# Shaping a nanobody against a sugar epimerase

Picture a glutamine at the start of a helix, just beyond a glycine-rich loop, offering hydrogen bonds from both its side chain and its backbone. It belongs to our target, a nucleoside-diphosphate sugar epimerase from Thalassospira. All the structures and binding outcomes here are computed, and none is measured.

Target sequence: MTILITGATGQLGSLVVKHLLDRIPANDIAVSVRGPEKAADLSAKGIDTALIISAEDDNAKRIAQHRTAVDAAKASGVKHIVYTSIIDPKADADFTYSAIHLDTENYIRESGLAYTLLRNSFYADLLLAGVPHALETGDFGAPAGDAKITYIPRNDLAEAAATVLANPADHINKTYDLTGTKGVTHDEIASYIANATGKPVKFVDLPAEVHTGILSGLGLPGHLIEALAGLYVGAKKGDYETVSSDFETLVGRKPQSVEDFVAKALK

Starting nanobody: EVQLVESGGGLVQTGDSLRLSCAASGSIFDPLYVAWFRQAPGKQRELVARVLSDGDTEYADFAKVRFTISRDTAKQTVYLQMSSLRPEDTAVYYCAVLEDLIMYWGQGTQVTVSS

Predicted complex (target, then binder):
Amino acid sequence: MTILITGATGQLGSLVVKHLLDRIPANDIAVSVRGPEKAADLSAKGIDTALIISAEDDNAKRIAQHRTAVDAAKASGVKHIVYTSIIDPKADADFTYSAIHLDTENYIRESGLAYTLLRNSFYADLLLAGVPHALETGDFGAPAGDAKITYIPRNDLAEAAATVLANPADHINKTYDLTGTKGVTHDEIASYIANATGKPVKFVDLPAEVHTGILSGLGLPGHLIEALAGLYVGAKKGDYETVSSDFETLVGRKPQSVEDFVAKALK
Amino acid sequence: EVQLVESGGGLVQTGDSLRLSCAASGSIFDPLYVAWFRQAPGKQRELVARVLSDGDTEYADFAKVRFTISRDTAKQTVYLQMSSLRPEDTAVYYCAVLEDLIMYWGQGTQVTVSS
């Protein structure tokens, strides 16, 4: 039985490979840098289960890439697709990348293949981007208001994926909501940074236009600026605060808390 | 872990050229966004140039004519070719990449342009 991991050289994919090597022989693992190869290449390798990691691009290109990957898997005799989705996927979510995930989930459900949908909450790792500025100025800024977000470390999400891939038959046609242990506010995150570093840090709730101006000054592509702005709009509506025990059920432990993640990342 | 290593900085004279390089150590990846920033003494860090995975580029006004950003995907390296350097280009130059919504920064390389 051979398991394909797409995006294996990316940040999430490389961690999935690392955790999977603890669970199954290396000879049972195939990797690709991008999406699935042509159907003939997959058929020659005898792939039974494929992990599709969500691509990085604008919505139309990502949807097309994901559908192509599913089609290639089906044509090649793959039996089971594991897909990295997002929590609470919606076509009209303020977080504009949510629509990509819903489209791909539906396409997979309609394919006739066995599937496992890993609905990831937002990476705790994202929080580290604001730390250097916070330590320099004392201000940890985001347009987050008092929103609660169930951040979860990327390493935990990778271990959850590896757990599924090690025993795919146990997870046929399942959907897992993979969240952190609680919804955290940005006030709490600022206090975690302050405690970890011994420096004064407070949360500054940014106006949305100030936030998008900062992102534009970095030269980020417009689709990413829109998605990041929408993440916080959705979060303020409560879209990402619900905690699920699915990670613990799947992996047999709780995910690392945001407080502990911050403390260890900043040592 | 991904670490970014800049190189190619140094002390040069007005009018000279330099080529800065940024190489990722560790895992190989294909980031959506790669950029050069600079920070002069007492100034805020500012974008110099960035290139997206589809090849689209953006330059700060001061860089549009004199600087060129490029990437070599096979070597996992990004370059900043700087020409007609001026004393006001004196700064620490930082490489940055964005992957999976996370921005990674290098330690920086000093460029000093004398009169």

Numbering runs sequentially along each chain, with no antibody scheme. Our glutamine is the target's Gln11, which the binder's CDR3 reaches along with Glu56, Tyr123 and Arg154. CDR1, CDR2 and the framework cover a greasier stretch of the target, Leu218 to Pro221. Every change is made in the binder and compared with the baseline, the best design so far.

## 1. L52F and D100L

Following L52F and D100L, predicted binding is far worse than the baseline's. In the baseline, CDR2's Leu52 rests against the target's Pro221, and CDR3's Asp100 hydrogen bonds to the target's Tyr123 and, by its backbone, Glu56. The variant cannot be placed reliably, so we cannot tell whether the added bulk or the lost polar group is responsible.

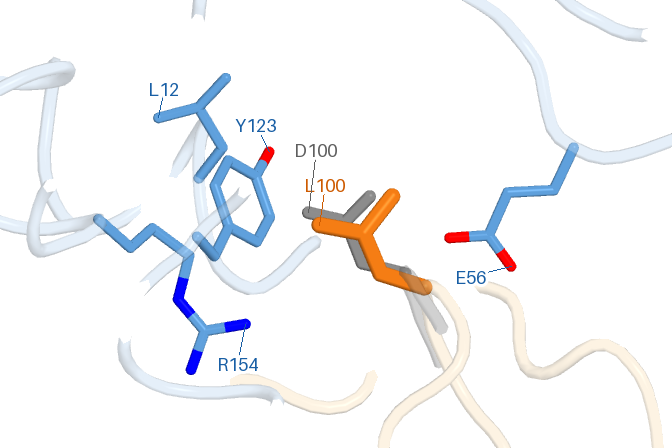
D100L is laid onto the earlier design's pose beside Leu12, Glu56, Tyr123 and Arg154, with the old side chain gray, the new one orange and target residues blue. The close-ups each come from a single predicted structure, whose polar contacts are dashed; the text goes by what most predictions agree on, which may be fewer bonds.

## 2. E58L

For E58L, predicted affinity improves, and this becomes our baseline. Glutamate and leucine alike only graze the target's Gly219 from this CDR2 position. Far away, the binder's Val2 picks up contact with the target's Gln11, but the local contacts do not explain the gain.

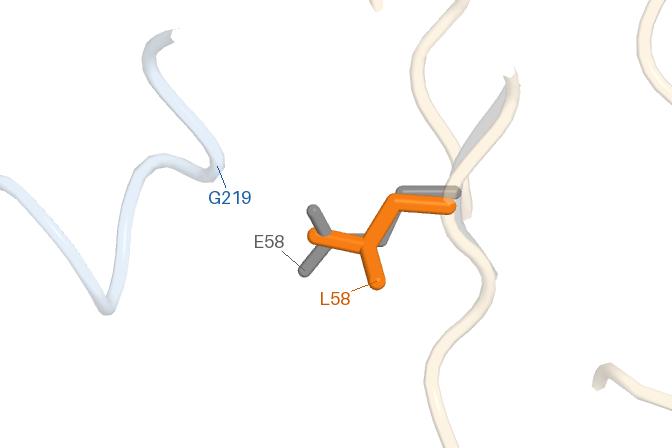
E58L is shown with the target's Gly219.

## 3. L101N

Should we adopt L101N, the target is expected to be held far more weakly. CDR3's Leu101 makes a backbone hydrogen bond to the target's Glu56. Asparagine loses it and merely brushes Glu56, Tyr97, Leu126 and Leu224, while the binder's Val2 leaves Gln11. These partly greasy surroundings probably repay a leucine better than a polar amide.

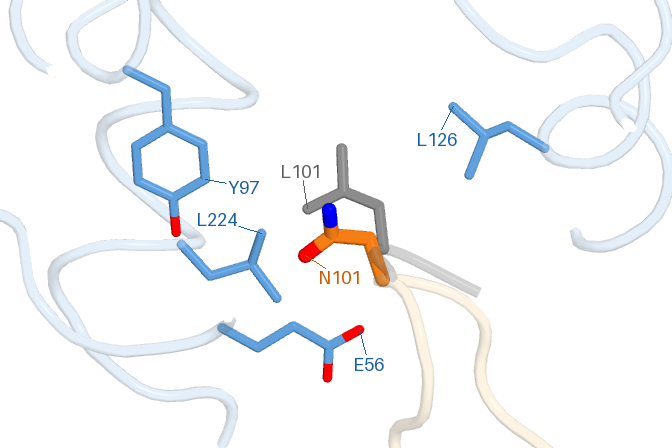
L101N is shown with the target's Glu56, Tyr97, Leu126 and Leu224.

## 4. D30W, L32R, D54W and D100Y

With D30W, L32R, D54W and D100Y, the modelled binder engages the target far less readily. Yet some contacts look attractive. Binder positions 32 and 54 go from marginal contact to an arginine salt bridge with the target's Glu56 and a tryptophan against its Asp57. Position 30 has no lasting partner either way.

The binder's Tyr100 still touches Glu56 and Tyr123 but lacks aspartate's hydrogen bond to Tyr123, and its Tyr104 loses one to Gln11. We cannot single out a change, but new contacts evidently do not guarantee a better prediction.

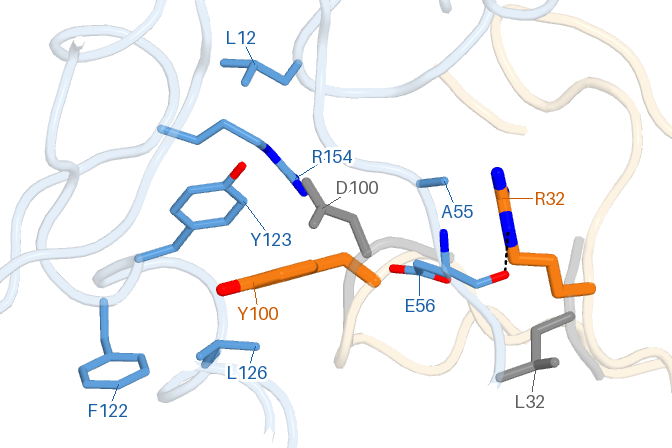
D100Y and L32R are shown with target residues including Glu56, Tyr123 and Arg154.

## 5. F29L, L32P, Y33R and L101D

According to the prediction, the variant with F29L, L32P, Y33R and L101D binds far worse than the baseline. No dependable pose emerges. In the baseline, binder residues Phe29 and Leu32 hardly reach the target, Tyr33 covers its Leu218 to Leu220, and Leu101 bonds to its Glu56. Charges in greasy surroundings and a proline constraining CDR1 are all plausible causes.

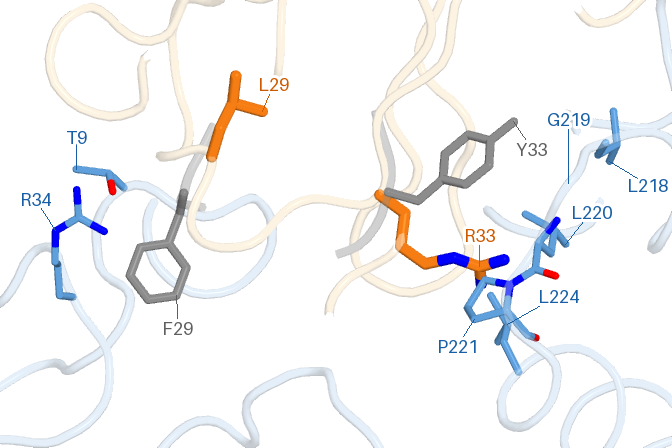
Y33R and F29L are laid onto the earlier design's pose, with target residues including Thr9 and Leu218 to Pro221.

## 6. L98P

When L98P is modelled, the complex is destabilized. Like leucine, proline at this CDR3 position touches the target's Leu224. Elsewhere contacts shuffle: CDR1 gains some, but the binder's Tyr33 loses its packing against Leu218, and its Tyr104 loses a hydrogen bond to Gln11. Proline's restricted backbone may be reseating the whole binder.

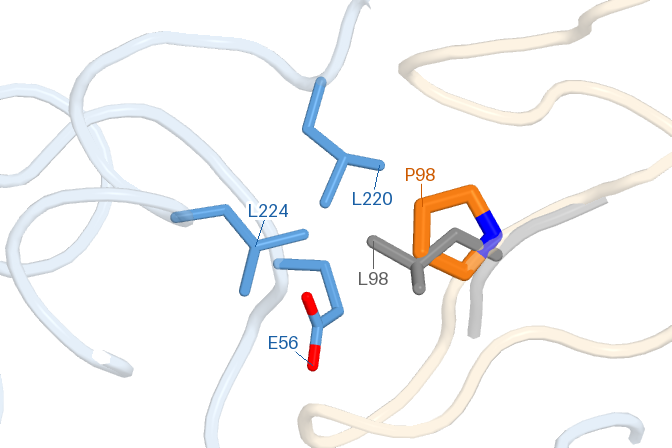
L98P is shown with the target's Glu56, Leu220 and Leu224.

## 7. Y33M and I102L

After Y33M and I102L, the target is predicted to be bound better, and we carry both forward. CDR1's Met33 keeps tyrosine's contact with the target's Gly219 and Leu220 but gives up Leu218, hydrogen bond included. The framework's Leu47 leaves Leu218 too. CDR3's Leu102 meets the target's Asp125 and Leu126, just as isoleucine does.

Perhaps these nonpolar side chains fit more comfortably, though the contacts show no clear cause and neither change is tested alone.

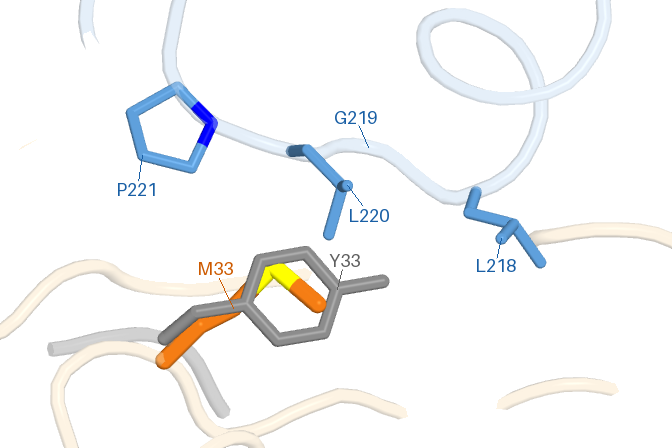
Y33M is shown with the target's Leu218, Gly219, Leu220 and Pro221.

## 8. I28K and D100E

For I28K with D100E, predicted affinity is about level, so the baseline stays. CDR1's Lys28 leans on the target's Thr9, which isoleucine only skims. The binder's Asp100 has a hydrogen bond to the target's Tyr123 and, in this baseline, a salt bridge with Arg154.

Glutamate, a carbon longer, trades both for hydrogen bonds to the backbone of Gln11 and Leu12. The exposed amides at the start of a helix suit a carboxylate, but here gains and losses seem to cancel.

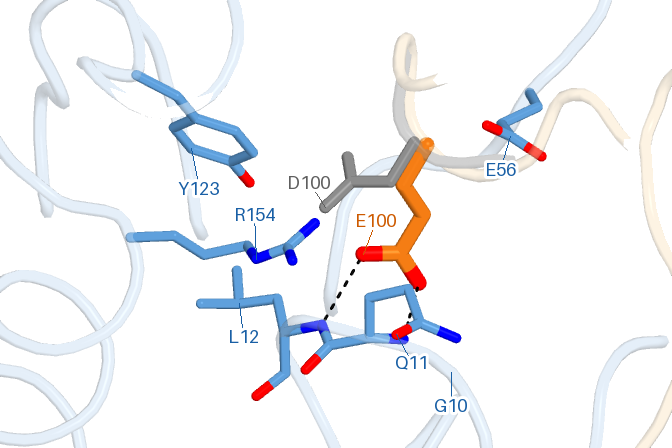
D100E is shown with the target's Gly10, Gln11, Leu12, Glu56, Tyr123 and Arg154.

## 9. D30N and L102F

If we take D30N and L102F, the expected hold on the target weakens. The binder's neutral Asn30 lacks aspartate's salt bridge with the target's Arg34. Its Phe102 keeps Asp125 and Leu126 and extends to Tyr123 and Arg154. Meanwhile, the binder's Asp100 and Tyr104 both lose their bonds to Arg154, suggesting that the ring crowds this polar corner.

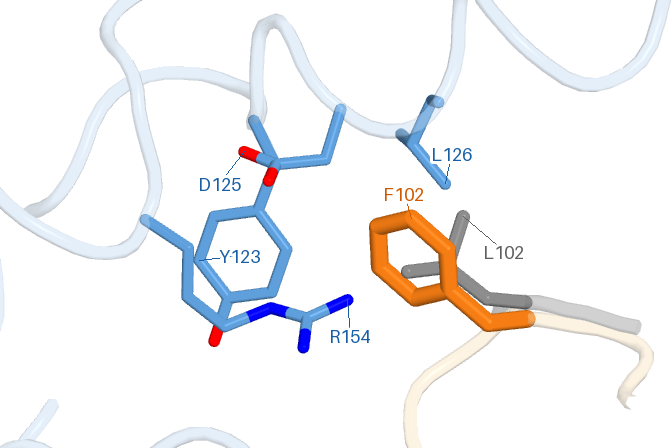
L102F is shown with the target's Tyr123, Asp125, Leu126 and Arg154.

## 10. I28K, F29S, D30N and D100E

Carrying I28K, F29S, D30N and D100E, the binder is predicted to bind more readily, and all four enter the baseline. Its Ser29 and Asn30 give up the old contacts with the target's Val33 and Arg34. Its Lys28 now lies against Gly10 and forms a salt bridge with Glu56, while Glu100 again exchanges Tyr123 and Arg154 for the backbone of Gln11 and Leu12. The binder's Gly26 and Glu99 also gain hydrogen bonds to Gln11, although Leu101 loses its own to Glu56.

Compare variant 8: adding F29S and D30N turns a tie into a gain. Releasing CDR1 from its old partners may let the lysine reach Glu56.

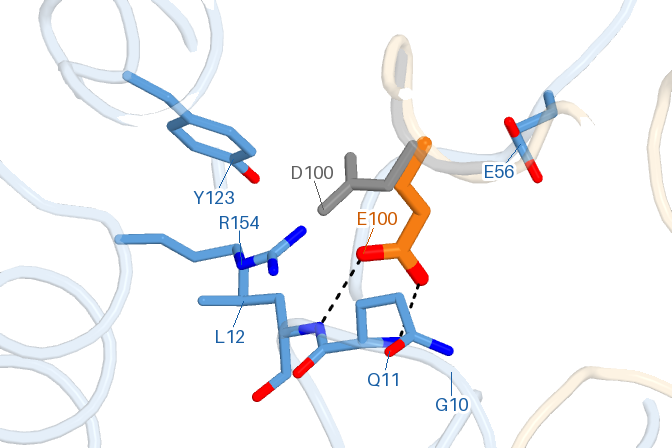
D100E is shown with the target's Gly10, Gln11, Leu12, Glu56, Tyr123 and Arg154.

## 11. E99L and Y104L

The prediction has the E99L and Y104L variant binding worse than the baseline. In CDR3, Glu99 hydrogen bonds to the target's Gln11, and Tyr104 lies against Gln11 while bonding to Arg154. Leucine side chains cannot make such bonds: Leu99 manages only a backbone one, and Leu104 scarcely reaches Gln11. The binder's Lys28 also loses its salt bridge. This corner appears to favor polar partners.

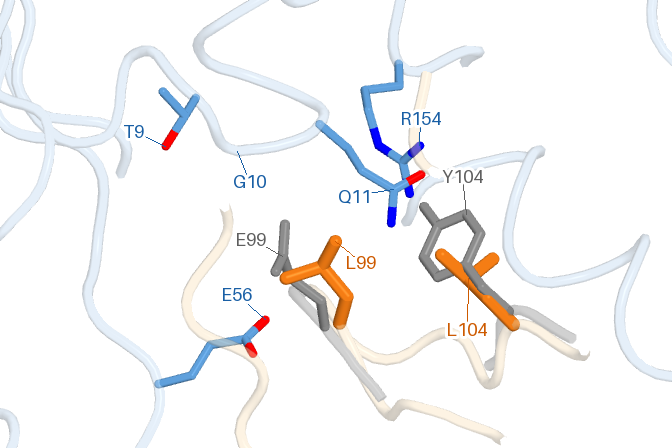
E99L and Y104L are shown with the target's Thr9, Gly10, Gln11, Glu56 and Arg154.

## 12. G26E

When we model G26E, the complex is essentially unaffected, and we keep glycine. This CDR1 position bonds to the target's Gln11 through its backbone, which glutamate does too. The added side chain finds no partner.

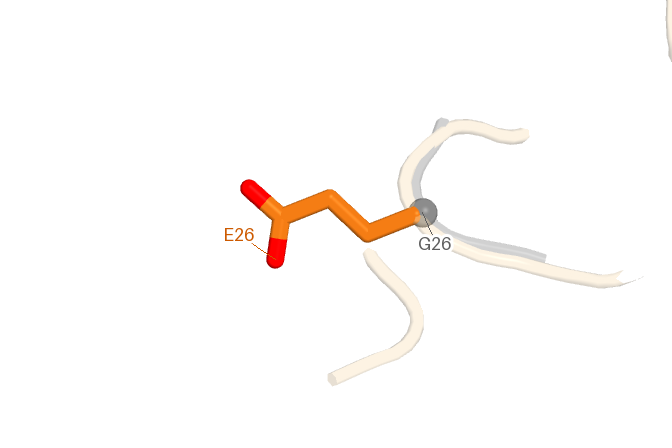
G26E is shown with no target residue close enough to be drawn.

## 13. L52F

Following L52F, now on its own, predicted binding is worse than the baseline's. The binder's Phe52 keeps leucine's contact with the target's Pro221 and adds Leu220, but neighboring Arg50 stops packing against Gly219. The ring may be too bulky here, which could also contribute to the result for variant 1.

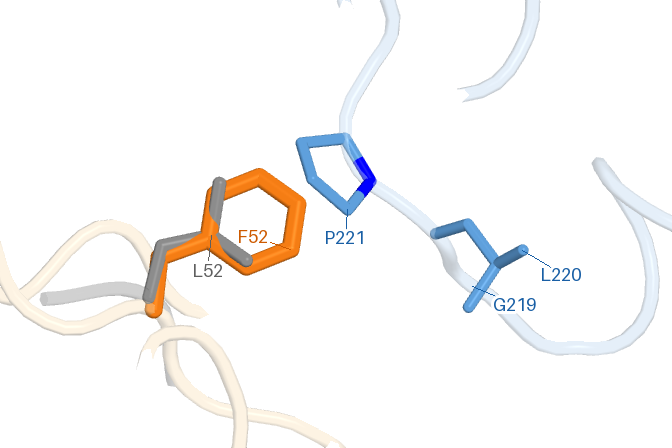
L52F is shown with the target's Gly219, Leu220 and Pro221.

## 14. L32N and Y104R

For L32N with Y104R, predicted affinity falls sharply. CDR1's Leu32 sits against the target's Pro221 and His223, whereas asparagine turns to Glu56 and bonds to its backbone. CDR3's Arg104 keeps neither of tyrosine's partners, Gln11 and Arg154, perhaps because the target's arginine repels it. The binder's Gly26 also loses its bond to Gln11. Either change could be responsible.

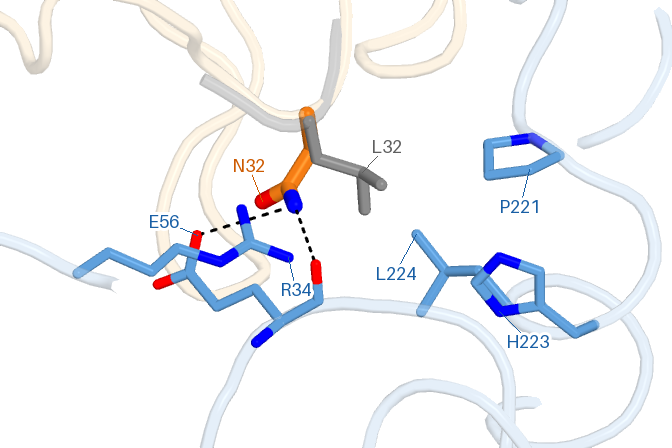
L32N is shown with the target's Arg34, Glu56, Pro221, His223 and Leu224.

## What this target wants

The best design overall is variant 10, combining I28K, F29S, D30N, Y33M, E58L, D100E and I102L. It is predicted to bind far better than the start, with a confidently modelled interface.

Final nanobody: EVQLVESGGGLVQTGDSLRLSCAASGSKSNPLMVAWFRQAPGKQRELVARVLSDGDTLYADFAKVRFTISRDTAKQTVYLQMSSLRPEDTAVYYCAVLEELLMYWGQGTQVTVSS

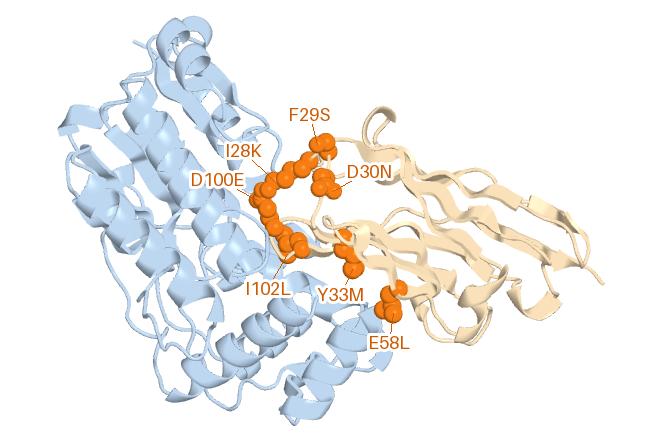
The whole final complex is shown with the target pale blue, the binder pale orange and the side chains that differ from the start as orange spheres.

Around the target's Gln11, the predictions favor polar partners: glutamate at binder position 99 for the glutamine itself, glutamate at 100 for the helix's opening backbone, and tyrosine at 104 to span Gln11 and Arg154. Lysine at 28 pairs with the target's Glu56 when accompanied by Ser29 and Asn30.

Over the target's Leu218 to Leu224, they favor nonpolar side chains of moderate size: leucines at binder positions 32, 52 and 98, and methionine at 33, alongside the original Phe37 and Arg50. Leucines at 101 and 102 suit the target's Leu126, and leucine at 58 helps for reasons the contacts leave open.

The predictions argue against phenylalanine at 52, proline at 98 and asparagine at 101. Less certainly, because these changes come in groups, they disfavor a ring at 102, polar residues at 32, and removing the hydrogen-bonding groups at 99, 100 and 104.